# An antibody Fv against a DUF6894 domain from Bosea

The starting design was an antibody Fv directed at a DUF6894 domain-containing protein from an unclassified Bosea. Computed predictions, rather than measurements, supplied every structure and outcome described here.

Target sequence: MPHYFFMTRAGAAVSDGIDPVELPDDGTALAEAIRSLGEMAKDELPLGVREISVTVRTAQGKTIYDARLAISVTSRSD

Starting design, numbered sequentially along each chain: VH: EVQLVESGGGLVKPGGSLRLSCAASGYSISSDYMHWVRQAPGKGLEWIGYIRPSKGKTHYNEKFKTRFTISVDKAKNSAYLQMNSLRAEDTAVYYCTRQGDGETGFGYWGQGTLVTVSS VL: DIQMTQSPSSLSASVGDRVTITCRASEDINNYLAWYQQKPGKVPKLLIYDASTLQTGVPSRFSGTGSGTDYTLTISSLQPEDVATYFCQQGYFSPDTFGQGTKLEIK

Co-folded model of the target and the binder:
């Protein structure tokens, strides 16, 4: 099975994604990246982080997906 | 207001150890990541690593991974950098930093604490 | 590690001049690029993040442009208080890496 590398970002904090993940194809890797974003959102977004992302790279070092999730918060105080 | 204050720097001999502290105020350190960055005299900046205090998860620049450990004491609202096996090239001002709200860069910096490694 | 190469290493300019500083990454960093200002004896100050987003409280004469591997910081009209060393930083790949700095002086 192909190997994929997942780098995660929460605001200014980025992981190196050096541990390979064996997945059957690119579509499965994308689905896993999106699932990871959902899991991160519950933990990261309430804590002042406003953007999270997952970058998927192939074993050849090619970035094939950048999946991002961002929120904006507007205060309605005067 | 958010403030970060480093302490614990000083003169240490090669091979020695030192623990730096980063006291946070104006927010809970459990609400964001805490990074350590250093700057050798007259040189550029070098990222050391971070801790996610709510989970205790750390991530390091591979250059420091075997000698430096980042930790947190939530009760004291403080982060720490334990430095072991110090070398002359570790002489630098050490900063703790964090992002601001919505930023992807380092918006908050402490004043830094100087570590000098010399015989 | 991603190498960040700044150009020029230093420059002198007159008050009112348009100043540009460039930063080249060794790989595509997808606009995860920040610019910092460090005045002598002071801590770094974030100017720009995400390549072009101006940090709150930073004067509008500062702007950032670029994409991929090539990024530019521009000061539209240099002021005396802009004397500093400027650093770029990428945050797309771990570890975060910084350019070597560009020292800006007034003629």
């Amino acid at each position: 099975m192909p190997h994929y590398f997942f780098m995660t970002r929460a605001g200014a904090a980025v992981s190196d994604g050096i541990d390979p993940v064996e997945l059957p194809d690119d579509g499965t890797a994308l689905a896993e990246a999106i699932r990871s974003l959902g899991e991160m959102a519950k933990d990261e977004l309430p804590l002042g982080v406003r953007e999270i992302s997952v970058t998927v790279r192939t074993a050849q070092g090619k970035t094939i997906y950048d999946a991002r999730l961002a929120i904006s918060v507007t205060s309605r105080s005067d | 207001e958010v403030q970060l204050v480093e302490s614990g720097g000083g003169l240490v001999k090669p091979g020695g150890s030192l623990r730096l502290s980063c006291a946070a105020s104006g927010y809970s350190i459990s609400s964001d990541y805490m990074h350590w960055v250093r700057q050798a005299p007259g040189k550029g900046l070098e990222w050391i690593g971070y801790i996610r205090p709510s989970k205790g998860k750390t991530h390091y620049n591979e250059k420091f991974k075997t000698r430096f450990t980042i930790s947190v004491d939530k009760a004291k609202n403080s982060a720490y950098l334990q430095m072991n096996s110090l070398r002359a090239e570790d002489t630098a001002v050490y900063y703790c930093t964090r992002q601001g709200d919505g930023e992807t860069g380092f918006g908050y910096w402490g004043q830094g604490t100087l570590v000098t490694v010399s015989s | 590690d991603i190498q960040m190469t700044q150009s020029p290493s230093s420059l002198s300019a007159s008050v009112g001049d348009r100043v540009t500083i460039t930063c080249r990454a060794s790989e595509d960093i997808n606009n995860y690029l920040a610019w910092y200002q460090q005045k002598p004896g002071k801590v770094p100050k974030l100017l720009i993040y995400d390549a072009s987003t101006l940090q709150t409280g930073v004067p509008s004469r500062f702007s950032g442009t670029g994409s991929g591997t090539d990024y530019t910081l521009t000061i539209s009209s240099l002021q005396p208080e802009d004397v500093a060393t400027y650093f770029c930083q990428q945050g797309y790949f771990s570890p975060d890496t910084f350019g070597q700095g560009t020292k800006l002086e007034i003629k």

The heavy chain gathered around the target's Gly11–Asp16 loop, touching it through Tyr33, His35, Tyr50, His59, Gln99, Thr104 and Phe106. Heavy-chain Tyr33 and Arg52 also reached Glu44 on a target helix. The light chain lay against the target's strands, where its Glu27 paired with target Arg57, its Asn30 and Tyr92 hydrogen-bonded to target Asp66, and its aromatic residues rested on target Met7 and Arg9.

Each variant was made from the best design so far and replaced it only if predicted to be better.

## 1. Heavy-chain Arg52→Asn and light-chain Gly91→Glu

Where these two mutations were made, predicted affinity was essentially preserved. Arg52, in CDR-H2, had formed a salt bridge with target Glu44 and a hydrogen bond to the backbone of target Asp43; the shorter, neutral asparagine made neither. Glu91, in CDR-L3, only grazed the target, as glycine had. Possibly in compensation, heavy-chain Tyr50 gained a hydrogen bond to the backbone of target Val14, and light-chain Asp50 no longer sat close to the like-charged target Glu51. The starting design was retained.

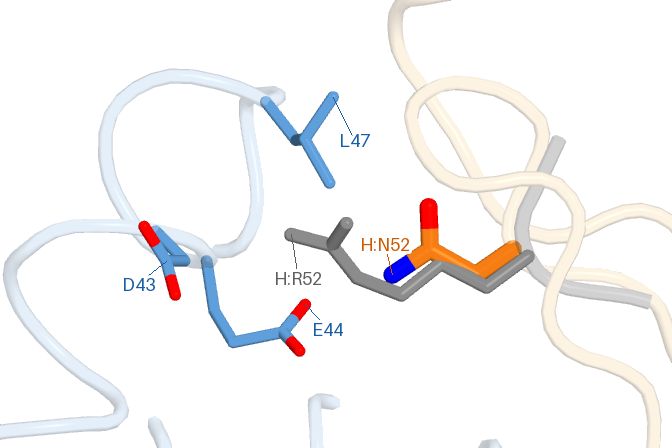
Heavy-chain Arg52→Asn beside target Asp43, Glu44 and Leu47, with the old side chain gray, the new one orange and target residues blue. Throughout, dashed lines are the polar contacts of just the one model drawn; a bond that most other predictions lack is treated as absent in the text.

## 2. Heavy-chain Tyr50→Arg and light-chain Asn30→Arg

After these mutations, the binder showed a large loss in predicted affinity relative to the best design so far. Tyr50, in CDR-H2, had covered target Ala13 and Val14, nonpolar residues that offer a charge little. Asn30, in CDR-L1, had hydrogen-bonded to target Asp66. The variant could not be placed reliably on the target, and either arginine might have been responsible.

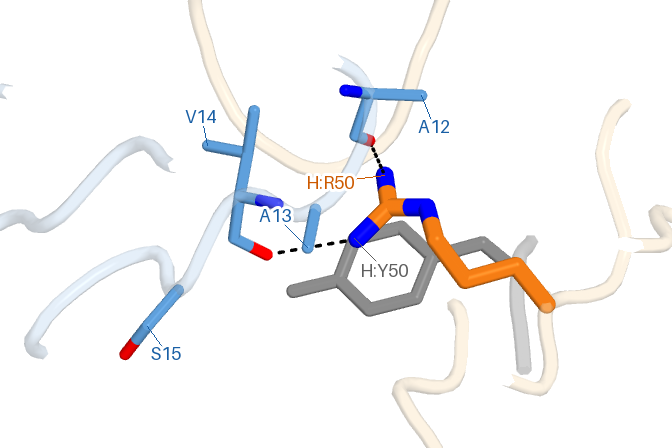
Heavy-chain Tyr50→Arg beside target Ala12, Ala13, Val14 and Ser15.

## 3. Heavy-chain Glu103→Gln

The thing to know about Glu103→Gln is that it left the predicted interaction about as strong as before. Both side chains at this CDR-H3 position merely brushed target Gly11 and Ala12, so the charge apparently mattered little in this pose. Heavy-chain Arg52 lost its hydrogen bond to the backbone of target Asp43 without evident cost. The mutation was not kept.

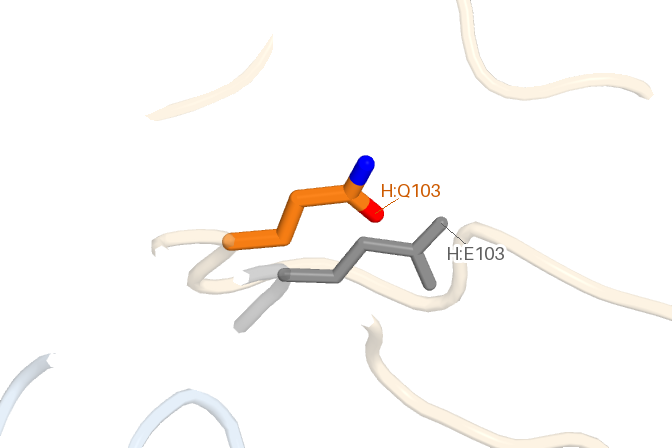
Heavy-chain Glu103→Gln, with no target residue close enough to be drawn.

## 4. Heavy-chain Asp32→Ile and Glu103→Lys

This pair seemed to diminish predicted affinity. Asp32, in CDR-H1, had lain at the fringe of target Leu47 and Val49, and Glu103 had been similarly peripheral. One mutation introduced a branched hydrocarbon and the other reversed a charge. No dependable pose emerged, and the faint original contacts did not explain the decline.

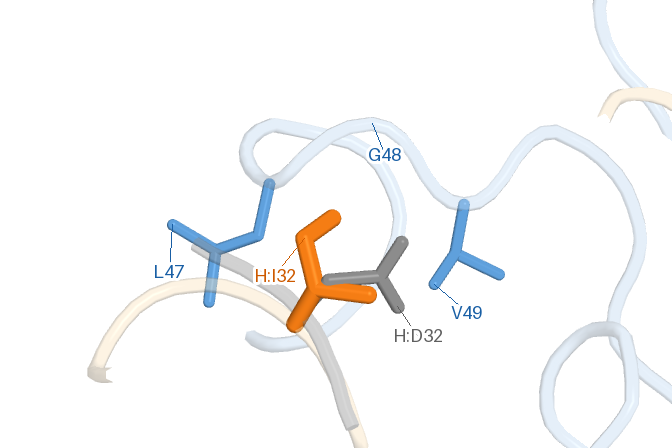
Heavy-chain Asp32→Ile, laid onto the earlier design's pose, beside target Leu47, Gly48 and Val49.

## 5. Heavy-chain Tyr33→Gly and Asp101→Ile

For the binder in complex with the target, this variant was predicted to be strongly affinity-reducing. Tyr33, in CDR-H1, had packed against target Ala10, Ala13 and Glu44 and hydrogen-bonded to the last, whereas Asp101, in CDR-H3, had only skimmed target Gly48 and Arg50. The new binding mode was uncertain. Removing the ring was the likelier cause, though the pair alone could not establish that.

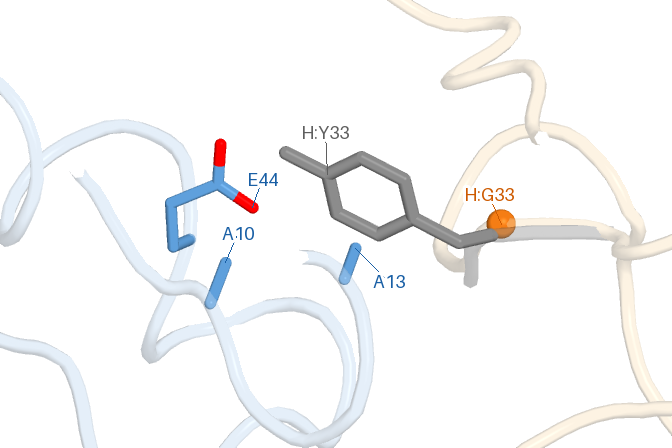
Heavy-chain Tyr33→Gly, laid onto the earlier design's pose, beside target Ala10, Ala13 and Glu44.

## 6. Heavy-chain Asp101→Glu and light-chain Glu27→Tyr

With these mutations, affinity for the target was expected to decrease sharply. The first lengthened an acid that had scarcely met the target. The second, in CDR-L1, removed the charge behind the salt bridge to target Arg57. That loss was a plausible cause, but the variant had no reliable pose and neither mutation was tested alone.

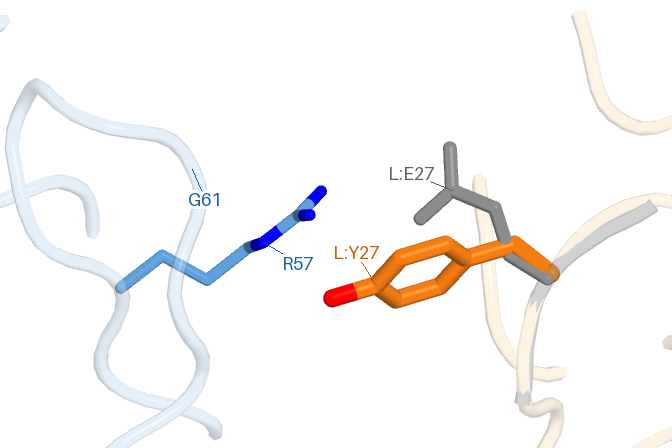
Light-chain Glu27→Tyr, laid onto the earlier design's pose, beside target Arg57 and Gly61.

## 7. Heavy-chain Tyr50→Glu and Thr104→Gln

Where this pair was introduced, predicted affinity fell steeply. Glutamate put an acid in place of the ring that had covered target Ala13 and Val14, while glutamine lengthened a CDR-H3 side chain already resting on target Gly11. Lost nonpolar packing or crowding could each have contributed, and the model settled on no clear arrangement.

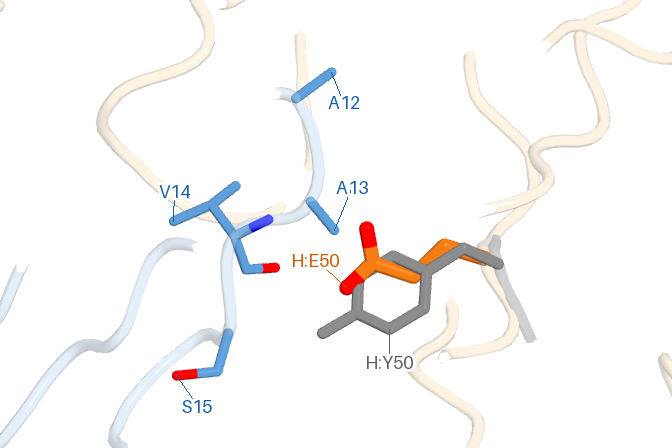
Heavy-chain Tyr50→Glu, laid onto the earlier design's pose, beside target Ala12, Ala13, Val14 and Ser15.

## 8. Heavy-chain Tyr50→Ile and light-chain Asp50→Asn

After these mutations, the binder again showed a large predicted loss in affinity, and its placement was uncertain. Isoleucine kept nonpolar character opposite target Ala13 and Val14 but lacked tyrosine's flat ring and hydroxyl. Asparagine, in CDR-L2, removed a charge near target Glu51, which would ordinarily relieve repulsion. Suspicion therefore fell on the loss of Tyr50, although every replacement of it came with a second mutation.

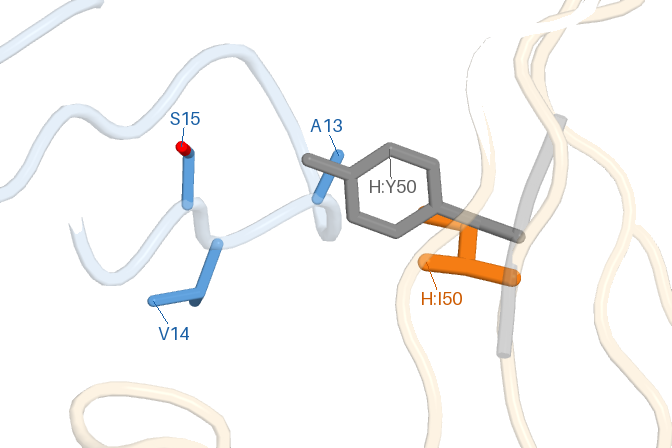
Heavy-chain Tyr50→Ile beside target Ala13, Val14 and Ser15.

## 9. Heavy-chain Thr104→Val

The thing to know about Thr104→Val is that it greatly weakened the predicted interaction. Valine has nearly the shape of threonine, with a methyl in place of the hydroxyl, yet it gave no trustworthy pose. A wholly nonpolar branch may have been ill suited to the exposed backbone at target Gly11, but threonine's simple packing contact there did not account for so large an effect.

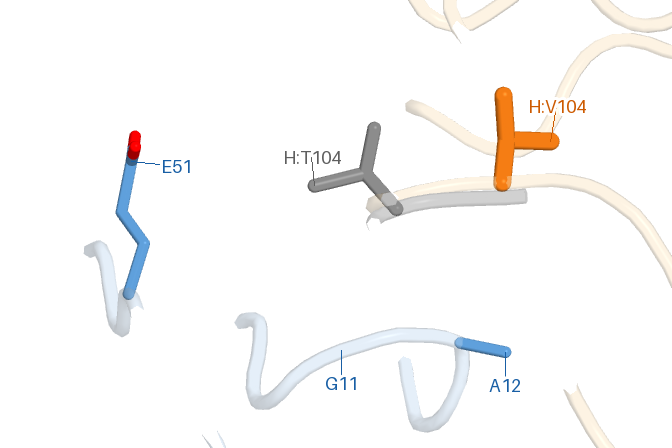
Heavy-chain Thr104→Val beside target Gly11, Ala12 and Glu51.

## 10. Heavy-chain Tyr33→Gly

On its own, Tyr33→Gly seemed to diminish predicted affinity severely. Glycine could supply neither the packing on target Ala10 and Ala13 nor the hydrogen bond to target Glu44, and the binder lacked a well-defined pose. This mutation was thus sufficient to produce a loss like that of variant 5.

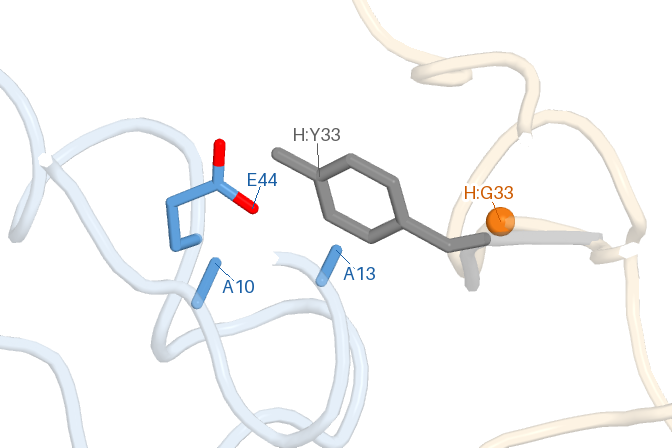
Heavy-chain Tyr33→Gly, laid onto the earlier design's pose, beside target Ala10, Ala13 and Glu44.

## 11. Heavy-chain Phe106→Asn

For the modelled complex, Phe106→Asn was a strongly affinity-reducing change. The CDR-H3 ring had packed against target Ala12, a nonpolar contact that a small amide would reproduce poorly. Phenylalanine at the base of this loop also commonly supports the junction of the two variable domains, so the damage may have been partly internal. The pose was too uncertain to distinguish these explanations.

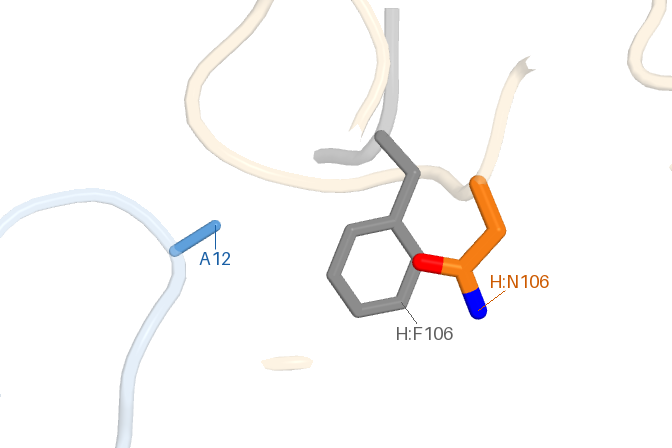
Heavy-chain Phe106→Asn beside target Ala12.

## 12. Heavy-chain His35→Tyr and Thr104→Arg

With this pair, affinity for the target was expected to drop a long way. His35, in CDR-H1, had rested on target Ala13, and Thr104 on target Gly11. Both replacements added bulk against the same stretch of target loop. Crowding was a reasonable inference, though no reliable pose showed which side chain was at fault.

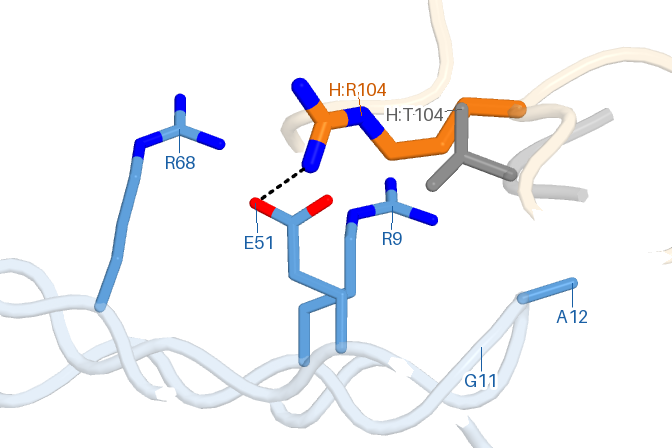
Heavy-chain Thr104→Arg beside target Arg9, Gly11, Ala12, Glu51 and Arg68.

## 13. Heavy-chain Tyr33→Val

Where Tyr33→Val was made, predicted affinity plunged. Valine retained some nonpolar surface for target Ala10 and Ala13 but had neither the reach nor the hydroxyl to bond with target Glu44, and no convincing pose was found. Together with the glycine variant, this suggested that the position needed more than a small hydrophobic group. The starting design remained the best so far.

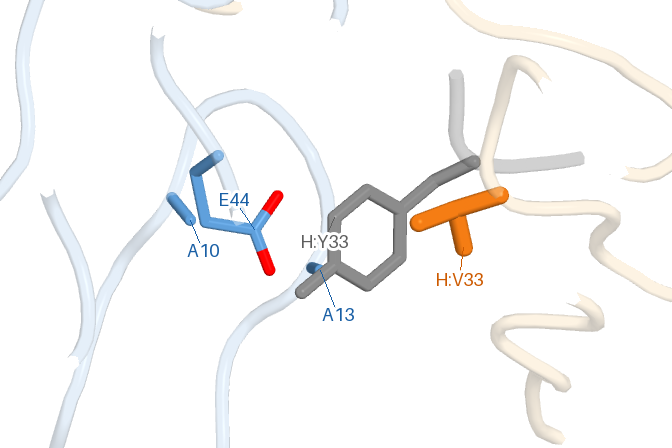
Heavy-chain Tyr33→Val beside target Ala10, Ala13 and Glu44.

## 14. Heavy-chain Ser31→Asp and Asp32→Phe

After these CDR-H1 mutations, the binder showed a gain in predicted affinity over the best design so far. Both original residues had only grazed the target's Leu47–Val49 stretch. Asp31 remained in light contact, but Phe32 packed on target Gly48, whose lack of a side chain lets a flat ring approach the backbone. Heavy-chain Tyr50 also gained a hydrogen bond to the backbone of target Val14. The new packing was a plausible contributor, although neither mutation was isolated. Both were carried forward.

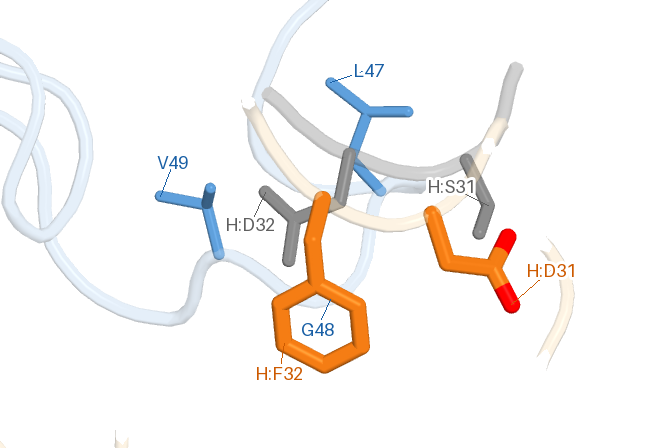
Heavy-chain Ser31→Asp and Asp32→Phe beside target Leu47, Gly48 and Val49.

## 15. Heavy-chain Ser30→Tyr and Glu103→Gln

The thing to know about this pair is that it strengthened the predicted interaction. Tyr30, in CDR-H1, brushed target Leu47 just as serine had. Glu103, however, had come to lie against target Glu51 in variant 14, and the neutral glutamine removed that like-charge contact, only skimming target Gly11 and Ala12. Near target Asp16, heavy-chain His59 lost its packing and heavy-chain Glu62 was no longer a close like charge.

Relief of repulsion could explain why Glu103→Gln accompanied a gain here but not in variant 3, though Tyr30 may also have contributed. Both mutations were kept.

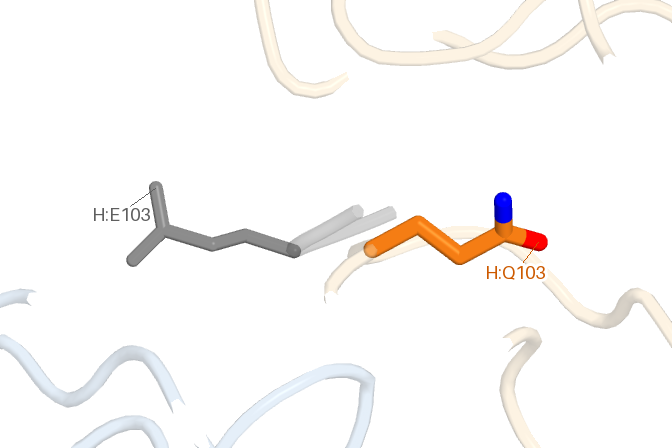
Heavy-chain Glu103→Gln, with the old binder laid onto the new pose and no target residue close enough to be drawn.

## 16. Heavy-chain Ser54→Val

Ser54→Val seemed to leave predicted affinity intact. In CDR-H2, valine packed against target Leu47, which serine had hardly reached. The nonpolar pairing was chemically reasonable but brought no clear benefit, perhaps because it lay at the rim of the interface. Serine was retained.

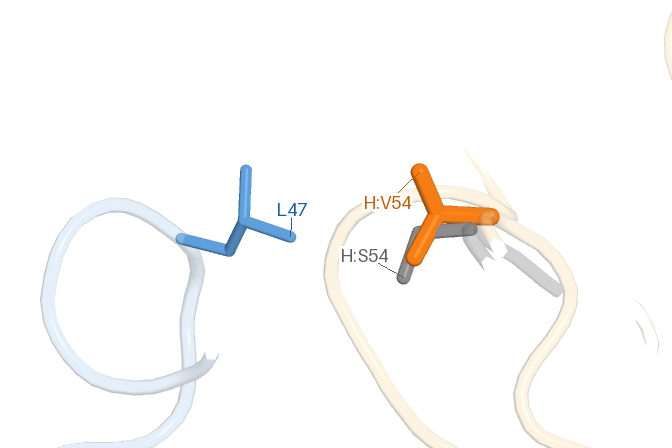
Heavy-chain Ser54→Val beside target Leu47.

## 17. Heavy-chain Thr104→Gly

For the modelled complex, Thr104→Gly was an affinity-enhancing change. Threonine's packing on target Gly11 disappeared, and glycine made no steady contact of its own. The neighboring heavy-chain Gln103, however, now packed on target Val49 and hydrogen-bonded to the backbones of target Gly48 and Arg50. Glycine's small size and flexibility probably let CDR-H3 settle against that loop. Since glycine also lacks a hydroxyl, the earlier loss with valine was unlikely to reflect the missing hydroxyl alone. The mutation was kept.

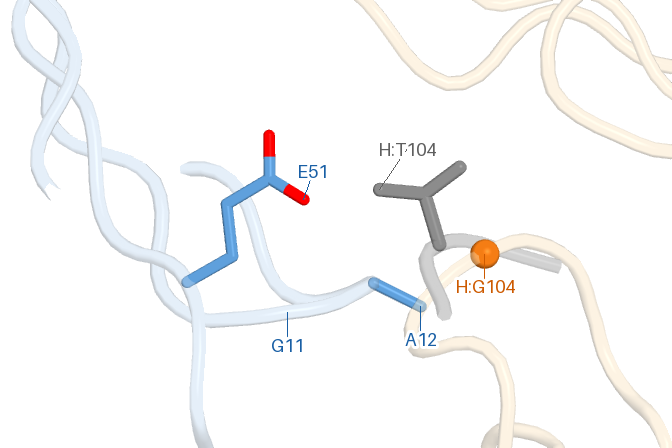
Heavy-chain Thr104→Gly beside target Gly11, Ala12 and Glu51.

## The final design and what the target favored

Variant 17 was the best overall, with a confidently modelled interface and far better predicted binding than the start. It carried five heavy-chain mutations: Ser30→Tyr, Ser31→Asp, Asp32→Phe, Glu103→Gln and Thr104→Gly.

Final design: VH: EVQLVESGGGLVKPGGSLRLSCAASGYSIYDFYMHWVRQAPGKGLEWIGYIRPSKGKTHYNEKFKTRFTISVDKAKNSAYLQMNSLRAEDTAVYYCTRQGDGQGGFGYWGQGTLVTVSS VL: DIQMTQSPSSLSASVGDRVTITCRASEDINNYLAWYQQKPGKVPKLLIYDASTLQTGVPSRFSGTGSGTDYTLTISSLQPEDVATYFCQQGYFSPDTFGQGTKLEIK

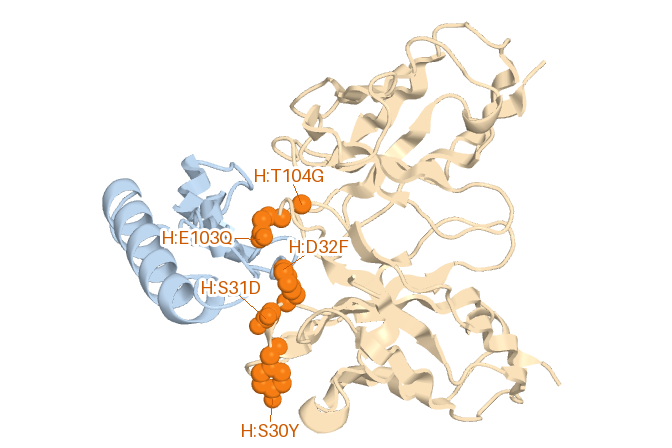
The whole final complex, with the target pale blue, the binder pale orange and the side chains that differ from the start as orange spheres.

The predictions favored aromatic side chains around the target's Ala10–Val14 segment. Heavy-chain Tyr33, which also bonded to target Glu44, and Phe106 had direct support from single mutations, although Phe106 was no longer among the final contacts. The case for heavy-chain Tyr50 and His35 rested on their contacts and on paired mutations.

The target's Gly48–Arg50 loop was best met through its backbone. In the final model, heavy-chain Phe32 lay on it, the backbone of Asp31 bonded to it, and the neutral amide of Gln103 engaged it with glycine alongside at position 104. Along the target's strands, the preferred designs kept light-chain Glu27 opposite Arg57, hydrogen-bond donors opposite Asp66, and light-chain Tyr32, Tyr92 and Phe93 over Arg9 and Met7, though none of these was tested singly.

The predictions argued against shrinking heavy-chain Tyr33 or Phe106 and against valine at heavy-chain position 104. More tentatively, they disfavored replacing heavy-chain Tyr50, adding bulk against the target's Gly11–Ala13 stretch, and pressing an acid against target Glu51.